Scientist: The target is a bacterial HicB family antitoxin from a type II toxin-antitoxin system.

Target sequence: MRNHDGSEGAKYTAVFERDESGAWNVHVPEVPGCRTYGRNLAQARRRLREALSLFIDDAEGVEVREDVRLPREARRAVRRSAEARRKADRSGEDARAATMNAVRELVEFGLGVRDAGELLGLSFQRVSQLAGTK

Starting nanobody sequence: QVQLVESGGGLVQAGASLRLSCAASGSGASSDDGKMGWYRQAPGKQRELVAAIFLDGDEANYADSVKGRFTISRDRAKNMVYLQMNSLKPEDTAVYYCNFVTPGRGGIRESWGQGTQVTVSS

Predicted structure:
């Protein structure tokens, strides 16, 4: 199930802004008065959940979308990095699955692990490991 | 409530050094999860950050104009924060304010001192 906008179930938004002291200020626009800061994003995030508990009963459980304010080029770079990593992960999963299938087929054909390794660009130790693992 | 008193300002010649002190007192002054800083305001200009220090890790940040010349530090036992100002320039002339910010479940709490004048003559 996929949503195409920022309305996909998150009721709250945490807006993080870095100030000149290096602090990450964070507030929740939907909850006036819910604001804090941290010296890094992790600390700011944790403190925001604590602050939110003064306003809502299940502050640790609610879905909060994060809006980390960055200059346009920095935001684009982060986005491009994330997409590239997702693409690499998907390709790696596909390659792993295809490799395991190839080992199975080569073993069923009767090839030894050294010949199978040569065809797949793997060490014979790795082929042996894949052929013996479920 | 945290109360802040600055001291150590004065009139000095360009190239000299000064050390500013900020004494924190009152409820919350011993907090280790806050942030203390020095800001300055020259006549006709907006207040600007000079240096800040996070009390839970001693990380310090500086304005570009003072890097390498100024050092912020603290004495935890005395609830004091210092600004060592070396190689002072006429451009450093301003009222210097100490600032204490604490994160709280009920919101951020911020305190300011009354300021101390630093004048650097050419």

All structures and binding effects here are computed estimates, untested by experiment.

The first trial makes Gly34Phe and Phe54Tyr in the binder, numbered sequentially along its chain. Gly34 in CDR1 grazes target Tyr37, while Phe54 in CDR2 rests against target Gly22, Ala23, Tyr37 and Arg39. What happens?

Colleague: Predicted affinity is far lower, so the start remains the working design. No reliable bound arrangement emerges. A ring replacing glycine could crowd the loop, but either mutation may be responsible.

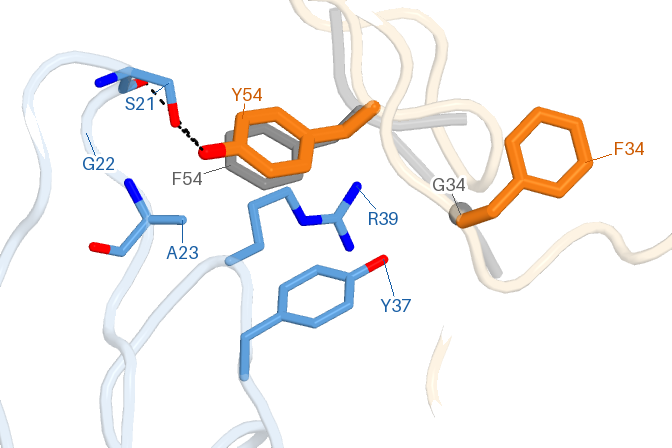
Phe54Tyr and Gly34Phe, with old side chains gray, new ones orange, and target residues including Tyr37 and Arg39 blue. In every panel, a dashed line is a polar contact in that particular model; only those that persist from model to model count as bonds in the text.

Scientist: What about Lys35Leu in CDR1 with Val101Arg in CDR3? Lys35 forms a salt bridge with target Asp19 and a hydrogen bond to Ser21. Both old residues lie against target Tyr37 and make backbone hydrogen bonds to it.

Colleague: Computed binding goes up, and this becomes the working design. Arg101 takes over the Asp19 and Ser21 bonds, and both positions keep their Tyr37 contacts. Binder Arg105 also gains target Glu50 and Ala51, though Phe54 leaves Tyr37. The pair may divide the work well, with arginine meeting the acid and leucine covering the aromatic ring.

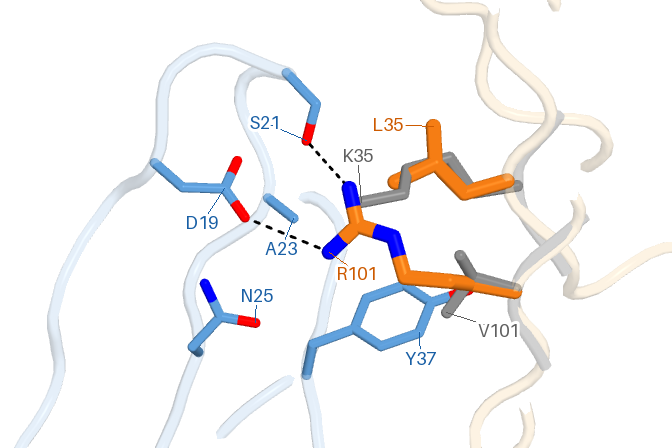
Lys35Leu and Val101Arg beside target Asp19, Ser21 and Tyr37.

Scientist: Leu35Arg and Arg101Val change those same neighbors of target Tyr37, moving the charge that meets Asp19 back to position 35. How does that compare?

Colleague: It is a poorer predicted binder, so Leu35 and Arg101 stay. Arg35 does bond to Asp19 and Ser21, but binder Ala52 loses Ser21 and Arg105 loses its new contacts. Where the charge comes from seems to matter.

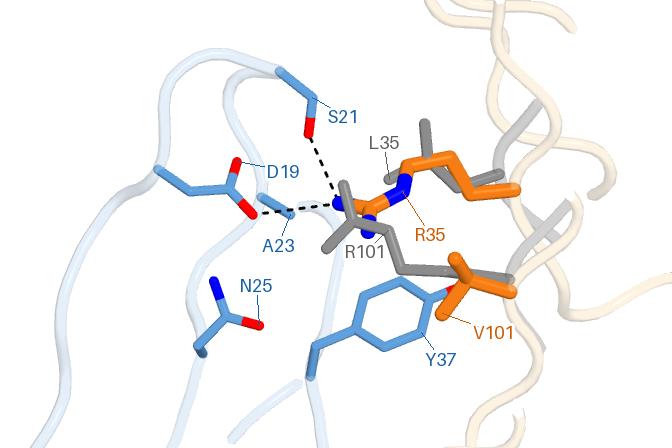
Leu35Arg and Arg101Val beside target Asp19, Ser21 and Tyr37.

Scientist: Next come Asn61Gln, Arg101Ser and Gly106Ser. Asn61 in CDR2 hydrogen-bonds to target Ser21's backbone, Arg101 holds Asp19, Ser21 and Tyr37, and Gly106 in CDR3 brushes target Leu54.

Colleague: These are predicted to weaken binding greatly and are dropped. Ser101 keeps only the backbone bond to Tyr37, Gln61 touches target Ser21 and Gly22 without a hydrogen bond, and Ser106 adds little. Serine is short and uncharged, so the missing salt bridge probably contributes.

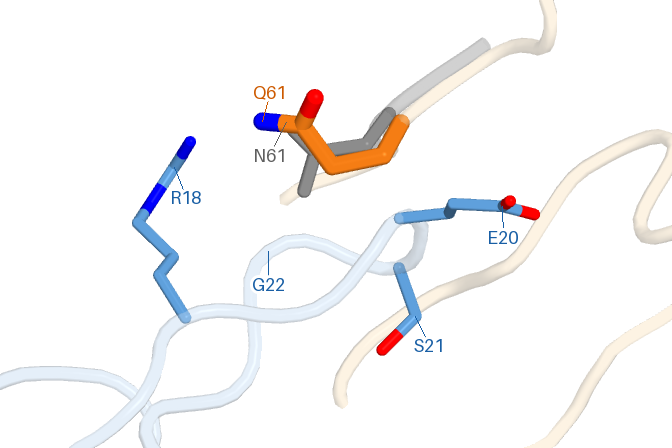
Asn61Gln with target Glu20, Ser21 and Gly22.

Scientist: And Gly57Asn in CDR2, with Thr102Val and Gly107Thr in CDR3? Gly57 has no lasting contact, while Thr102 skims target Tyr37 and Gly107 skims target Arg35.

Colleague: Predicted affinity is higher, and all three are carried forward. Asn57 meets target Arg39, Val102 stays marginal, and Thr107 and Gly106 hydrogen-bond backbone to backbone with Arg35. Binder Asp33 gains a salt bridge to target Arg47, while Arg105 loses its packing against the target helix. Pairing with the Arg35 strand plausibly helps, though no single mutation can take the credit.

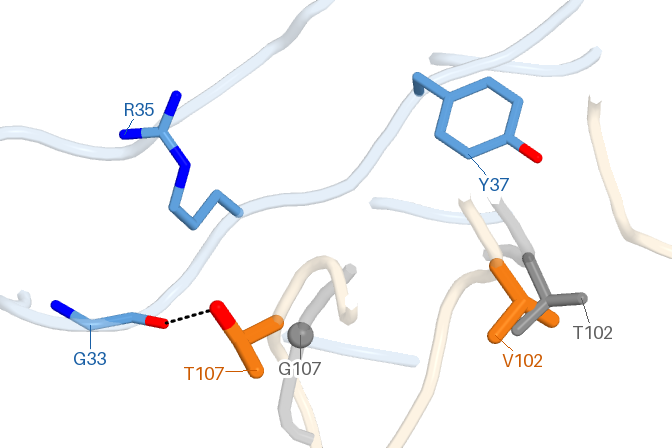
Gly107Thr and Thr102Val near target Gly33, Arg35 and Tyr37.

Scientist: Ala52Ile alters a CDR2 residue lying against target Ser21, and Thr107Ile alters one bonded to Arg35's backbone. What do they do together?

Colleague: Computed binding goes down sharply, and neither is kept. The binder cannot be placed with confidence. Isoleucine may be too large beside Ser21, but there are no contacts to confirm that.

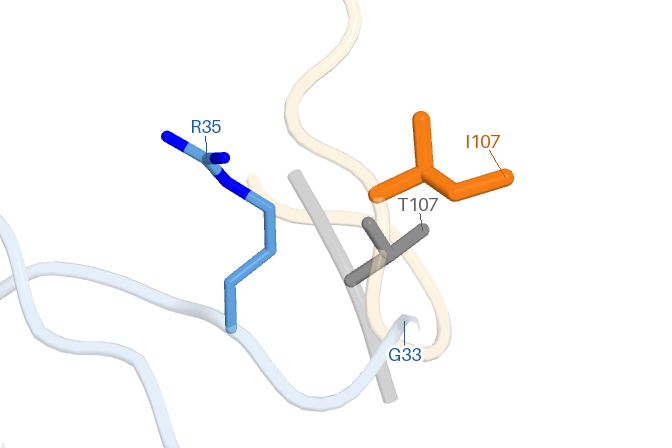
Thr107Ile near target Gly33 and Arg35.

Scientist: How about Asn61Tyr, Arg101Leu and Gly106Ile? The old residues bond to the target's Ser21 backbone, Asp19 side chain and Arg35 backbone, respectively.

Colleague: That gives a much poorer predicted binder, leaving the working design unchanged. Its placement is uncertain. Leucine cannot form a salt bridge with Asp19, which is one possible cause among these mutations.

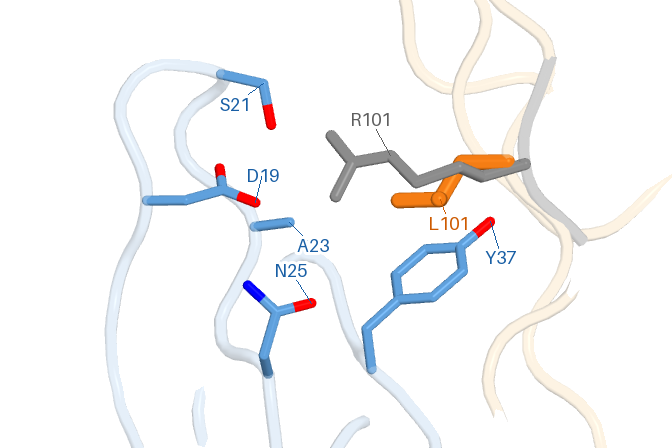
Arg101Leu, overlaid on the earlier design's pose, with target Asp19, Ser21 and Tyr37.

Scientist: Leu55Phe lies in CDR2 and Arg109Leu in CDR3. Neither old residue touches the target consistently. What is the result?

Colleague: The pair is predicted to strengthen binding and joins the working design. Neither new residue makes a lasting contact, and binder Thr107 loses its backbone bond to target Arg35. The contacts don't explain the gain.

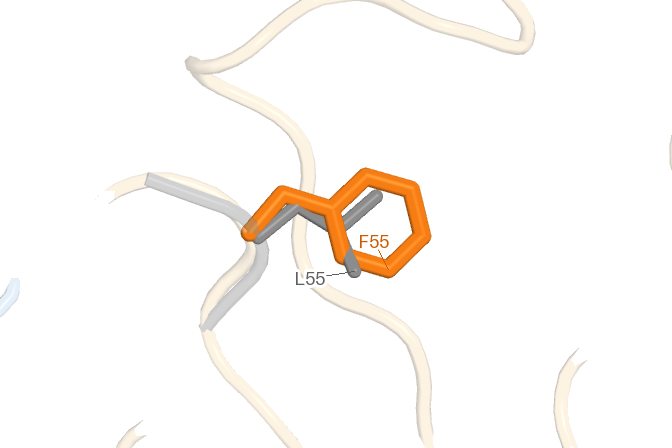
Leu55Phe, with no target residue near enough to draw.

Scientist: Then Phe54Arg with Val102Ile. Phe54 now sits against target Ala23 and Arg39, and Val102 only just reaches Tyr37.

Colleague: Predicted affinity is much lower, so both are discarded. No dependable complex emerges. A positive charge beside target Arg39 could be repelled, though Ile102 may also contribute.

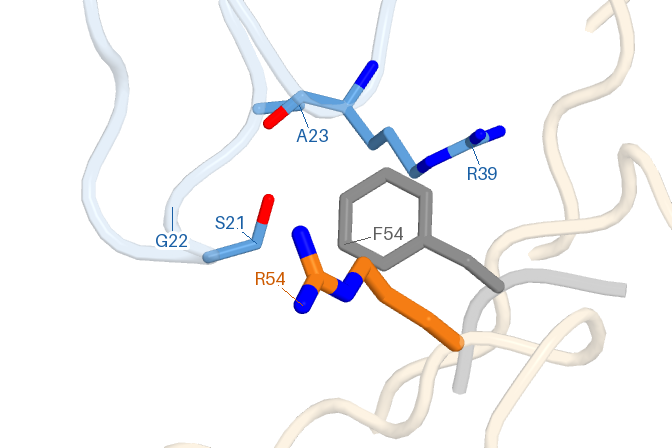
Phe54Arg near target Ala23 and Arg39.

Scientist: What of Leu35Gly, Val102Ile and Pro103Glu? Leu35 covers target Tyr37, Val102 grazes it, and Pro103 in CDR3 leans on both Tyr37 and Arg47.

Colleague: Computed binding goes down steeply, and the working design stands. Glu103 keeps proline's partners and adds a hydrogen bond to target Thr36, but Gly35 and Ile102 scarcely reach Tyr37. Losing leucine's packing and proline's rigidity may outweigh the added bond.

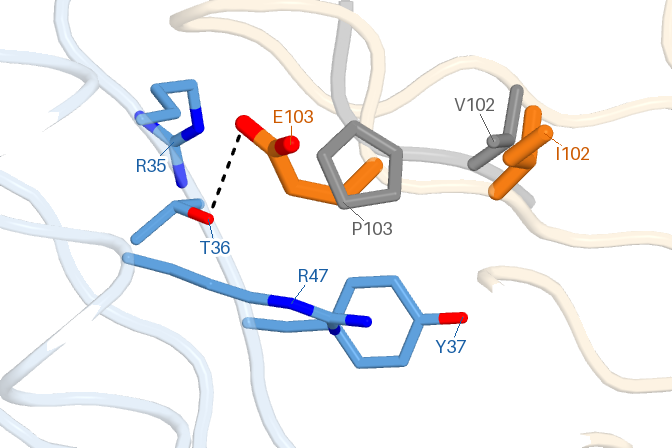
Pro103Glu and Val102Ile with target Thr36, Tyr37 and Arg47.

Scientist: Another trial combines Leu35Tyr, Phe54Glu and Pro103Trp. Leu35 and Pro103 both contact target Tyr37, and Phe54 contacts Ala23 and Arg39. How does it fare?

Colleague: It is a far poorer predicted binder and is set aside. With no trustworthy arrangement, the reason is a guess: two larger rings may crowd Tyr37, while glutamate gives up the nonpolar surface facing Ala23.

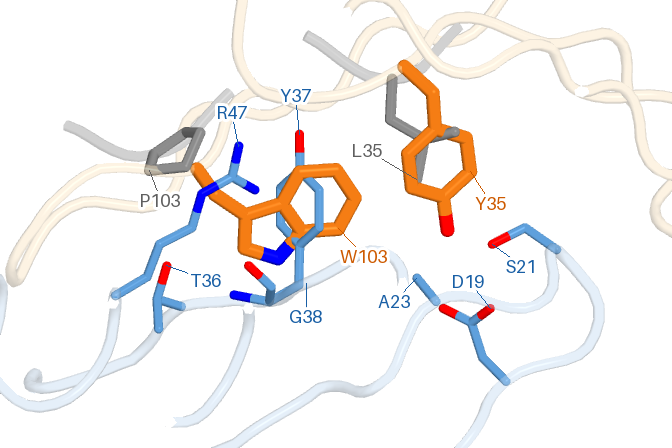
Pro103Trp and Leu35Tyr, overlaid on the earlier design's pose, near target Ser21, Tyr37 and Arg47.

Scientist: Asn57Gly and Asn61Gly replace the CDR2 side chains that touch target Arg39 and bond to Ser21's backbone, respectively. What follows?

Colleague: Predicted affinity is lower, so both asparagines stay. Neither glycine holds a contact. That suggests at least one asparagine is useful, although added flexibility could also carry a cost.

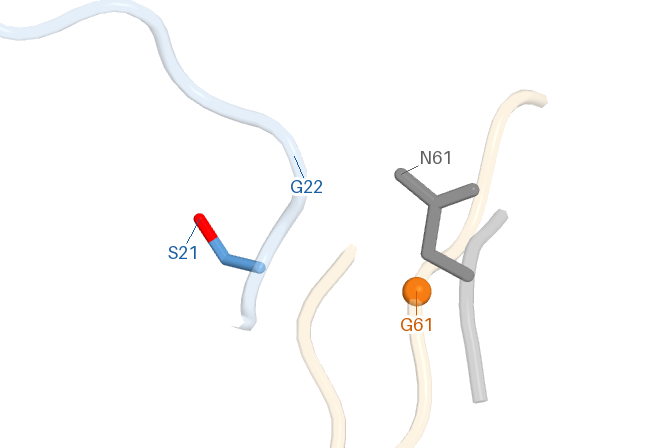
Asn61Gly beside target Ser21 and Gly22.

Scientist: And Leu35Phe with Phe54Tyr? Leu35 has packing and a backbone bond with target Tyr37, and Phe54 lies on Ala23 and Arg39.

Colleague: They are predicted to weaken binding and are not adopted. Tyr54 keeps its packing and adds hydrogen bonds to target Ser21 and Ala23. Phe35 touches Ser21 and Tyr37 but loses the backbone bond, and binder Ala52 loses Ser21. The extra bulk may disturb the fit, and new hydrogen bonds must also repay the cost of shedding water.

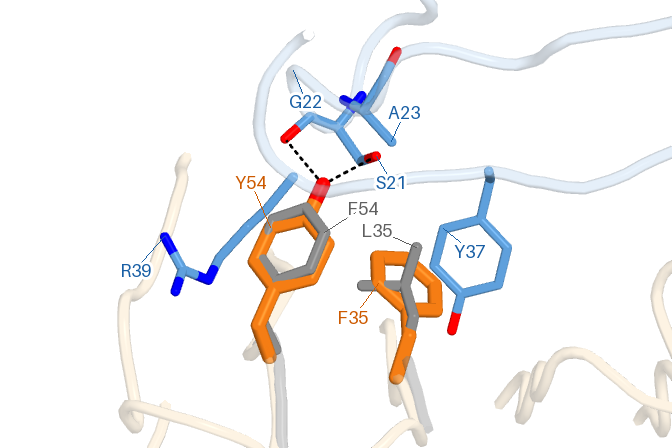
Phe54Tyr and Leu35Phe with target Ser21, Ala23, Tyr37 and Arg39.

Scientist: Next are Phe54Trp, Arg101Asn and Arg105Ile. On the target, Phe54 meets Ala23 and Arg39, Arg101 holds Asp19, Ser21 and Tyr37, and CDR3's Arg105 brushes Leu54.

Colleague: Computed binding goes down a long way, and none is retained. The binder is modeled in a different place, with Trp54 against target Arg79, Arg80 and Glu83, Ile105 against Val68 and Val78, and Asn101 hardly engaged. The move may reflect a loss of anchors at the original site.

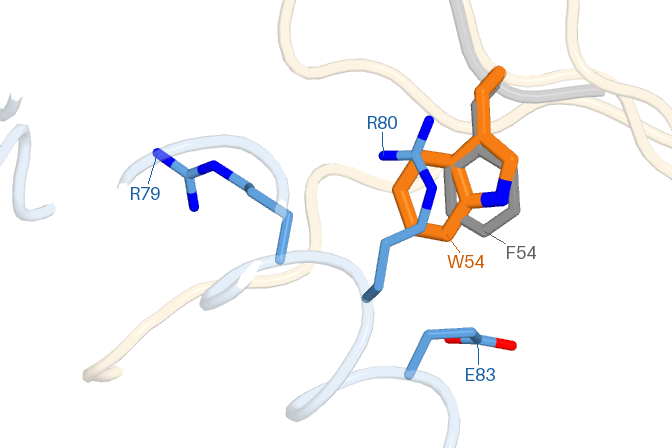
Phe54Trp with target Arg79, Arg80 and Glu83, the old binder overlaid on the new pose.

Scientist: What if those same three residues, starting from the same contacts, undergo Phe54Gln, Arg101Tyr and Arg105Phe?

Colleague: Predicted affinity is again far lower, and the working design holds. No convincing binding geometry appears. Removing both the ring beside target Arg39 and the charge facing Asp19 is a plausible cause.

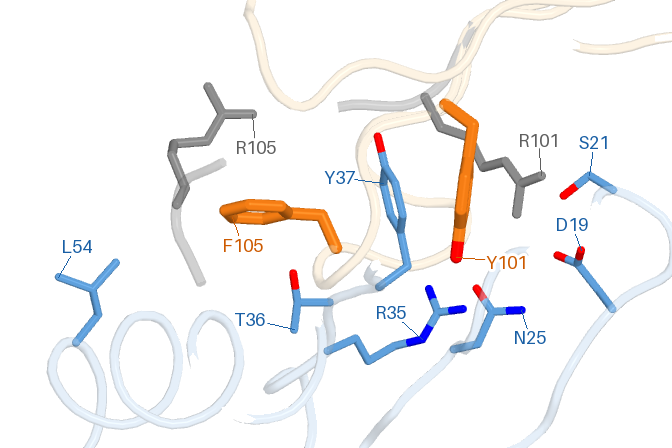
Arg101Tyr and Arg105Phe, overlaid on the earlier design's pose, near target Asp19, Tyr37 and Leu54.

Scientist: Phe54Leu and Glu59Lys change two CDR2 residues resting on target Arg39, with Phe54 also touching Ala23. What is predicted?

Colleague: A much poorer predicted binder, so neither carries forward. Leu54 keeps Arg39 but loses Ala23, Lys59 sits near target Arg18, and binder Arg101 no longer lies against Tyr37. Reduced packing and repulsion between like charges could both contribute.

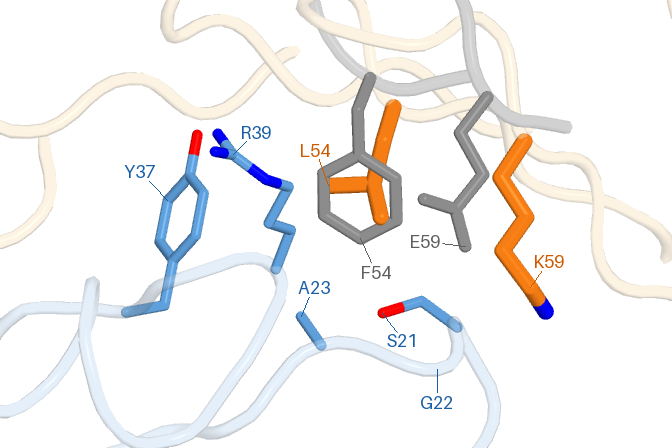
Phe54Leu and Glu59Lys with target Ala23, Tyr37 and Arg39.

Scientist: How about Asp33Gln and Gly106Ile? Asp33 in CDR1 has a salt bridge with target Arg47 and a backbone bond to Tyr37, while Gly106 pairs with Arg35's backbone.

Colleague: Computed binding goes down, and both are left out. Gln33 keeps its other contacts but loses the salt bridge. Ile106 retains the backbone bond and reaches target Leu54 and Phe55. The added nonpolar contact may not repay the lost charge pair, or the loop may prefer glycine.

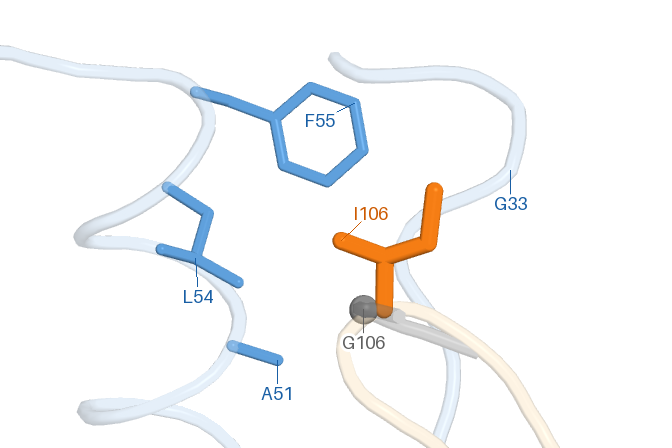
Gly106Ile near target Ala51, Leu54 and Phe55.

Scientist: Which design is best overall?

Colleague: The one carrying Lys35Leu, Leu55Phe, Gly57Asn, Val101Arg, Thr102Val, Gly107Thr and Arg109Leu. Its predicted affinity is far higher than the start's, and its interface is modeled with moderate confidence.

Final sequence: QVQLVESGGGLVQAGASLRLSCAASGSGASSDDGLMGWYRQAPGKQRELVAAIFFDNDEANYADSVKGRFTISRDRAKNMVYLQMNSLKPEDTAVYYCNFRVPGRGTILESWGQGTQVTVSS

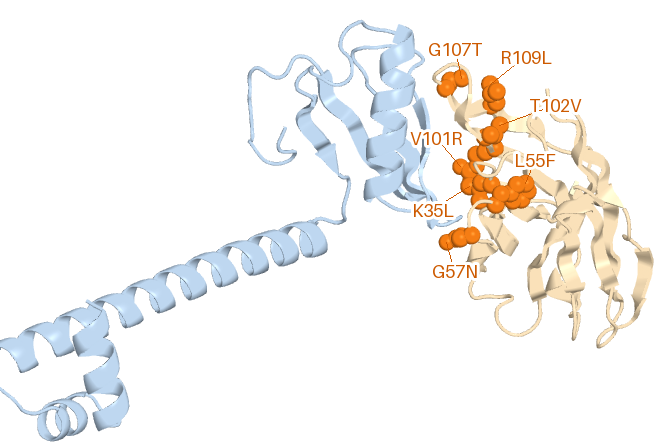
The whole final complex, with the target pale blue, the binder pale orange and side chains that differ from the start as orange spheres.

Scientist: So what does this target want from a binder?

Colleague: The predictions favor arginine at binder position 101, reaching target Asp19 and Ser21, with nonpolar Leu35, Pro103 and Ile108 around target Tyr37. In CDR2 they favor phenylalanine at 54 against Ala23 and Arg39, asparagine at 57 beside Arg39, and small Ala52 and hydrogen-bonding Asn61 at Ser21. Acidic Asp33 and Asp56 complement target Arg47 and Arg39, while Gly106 and Thr107 bond to the target backbone at Arg35 and Gly33.

They disfavor moving or removing the charge at 101, replacing Phe54, putting glycine or an aromatic ring at 35, and placing positive side chains near target Arg18 or Arg39. Because every trial combines mutations, each preference is an inference, best supported at positions 54 and 101, where many different replacements all accompany lower predicted affinity.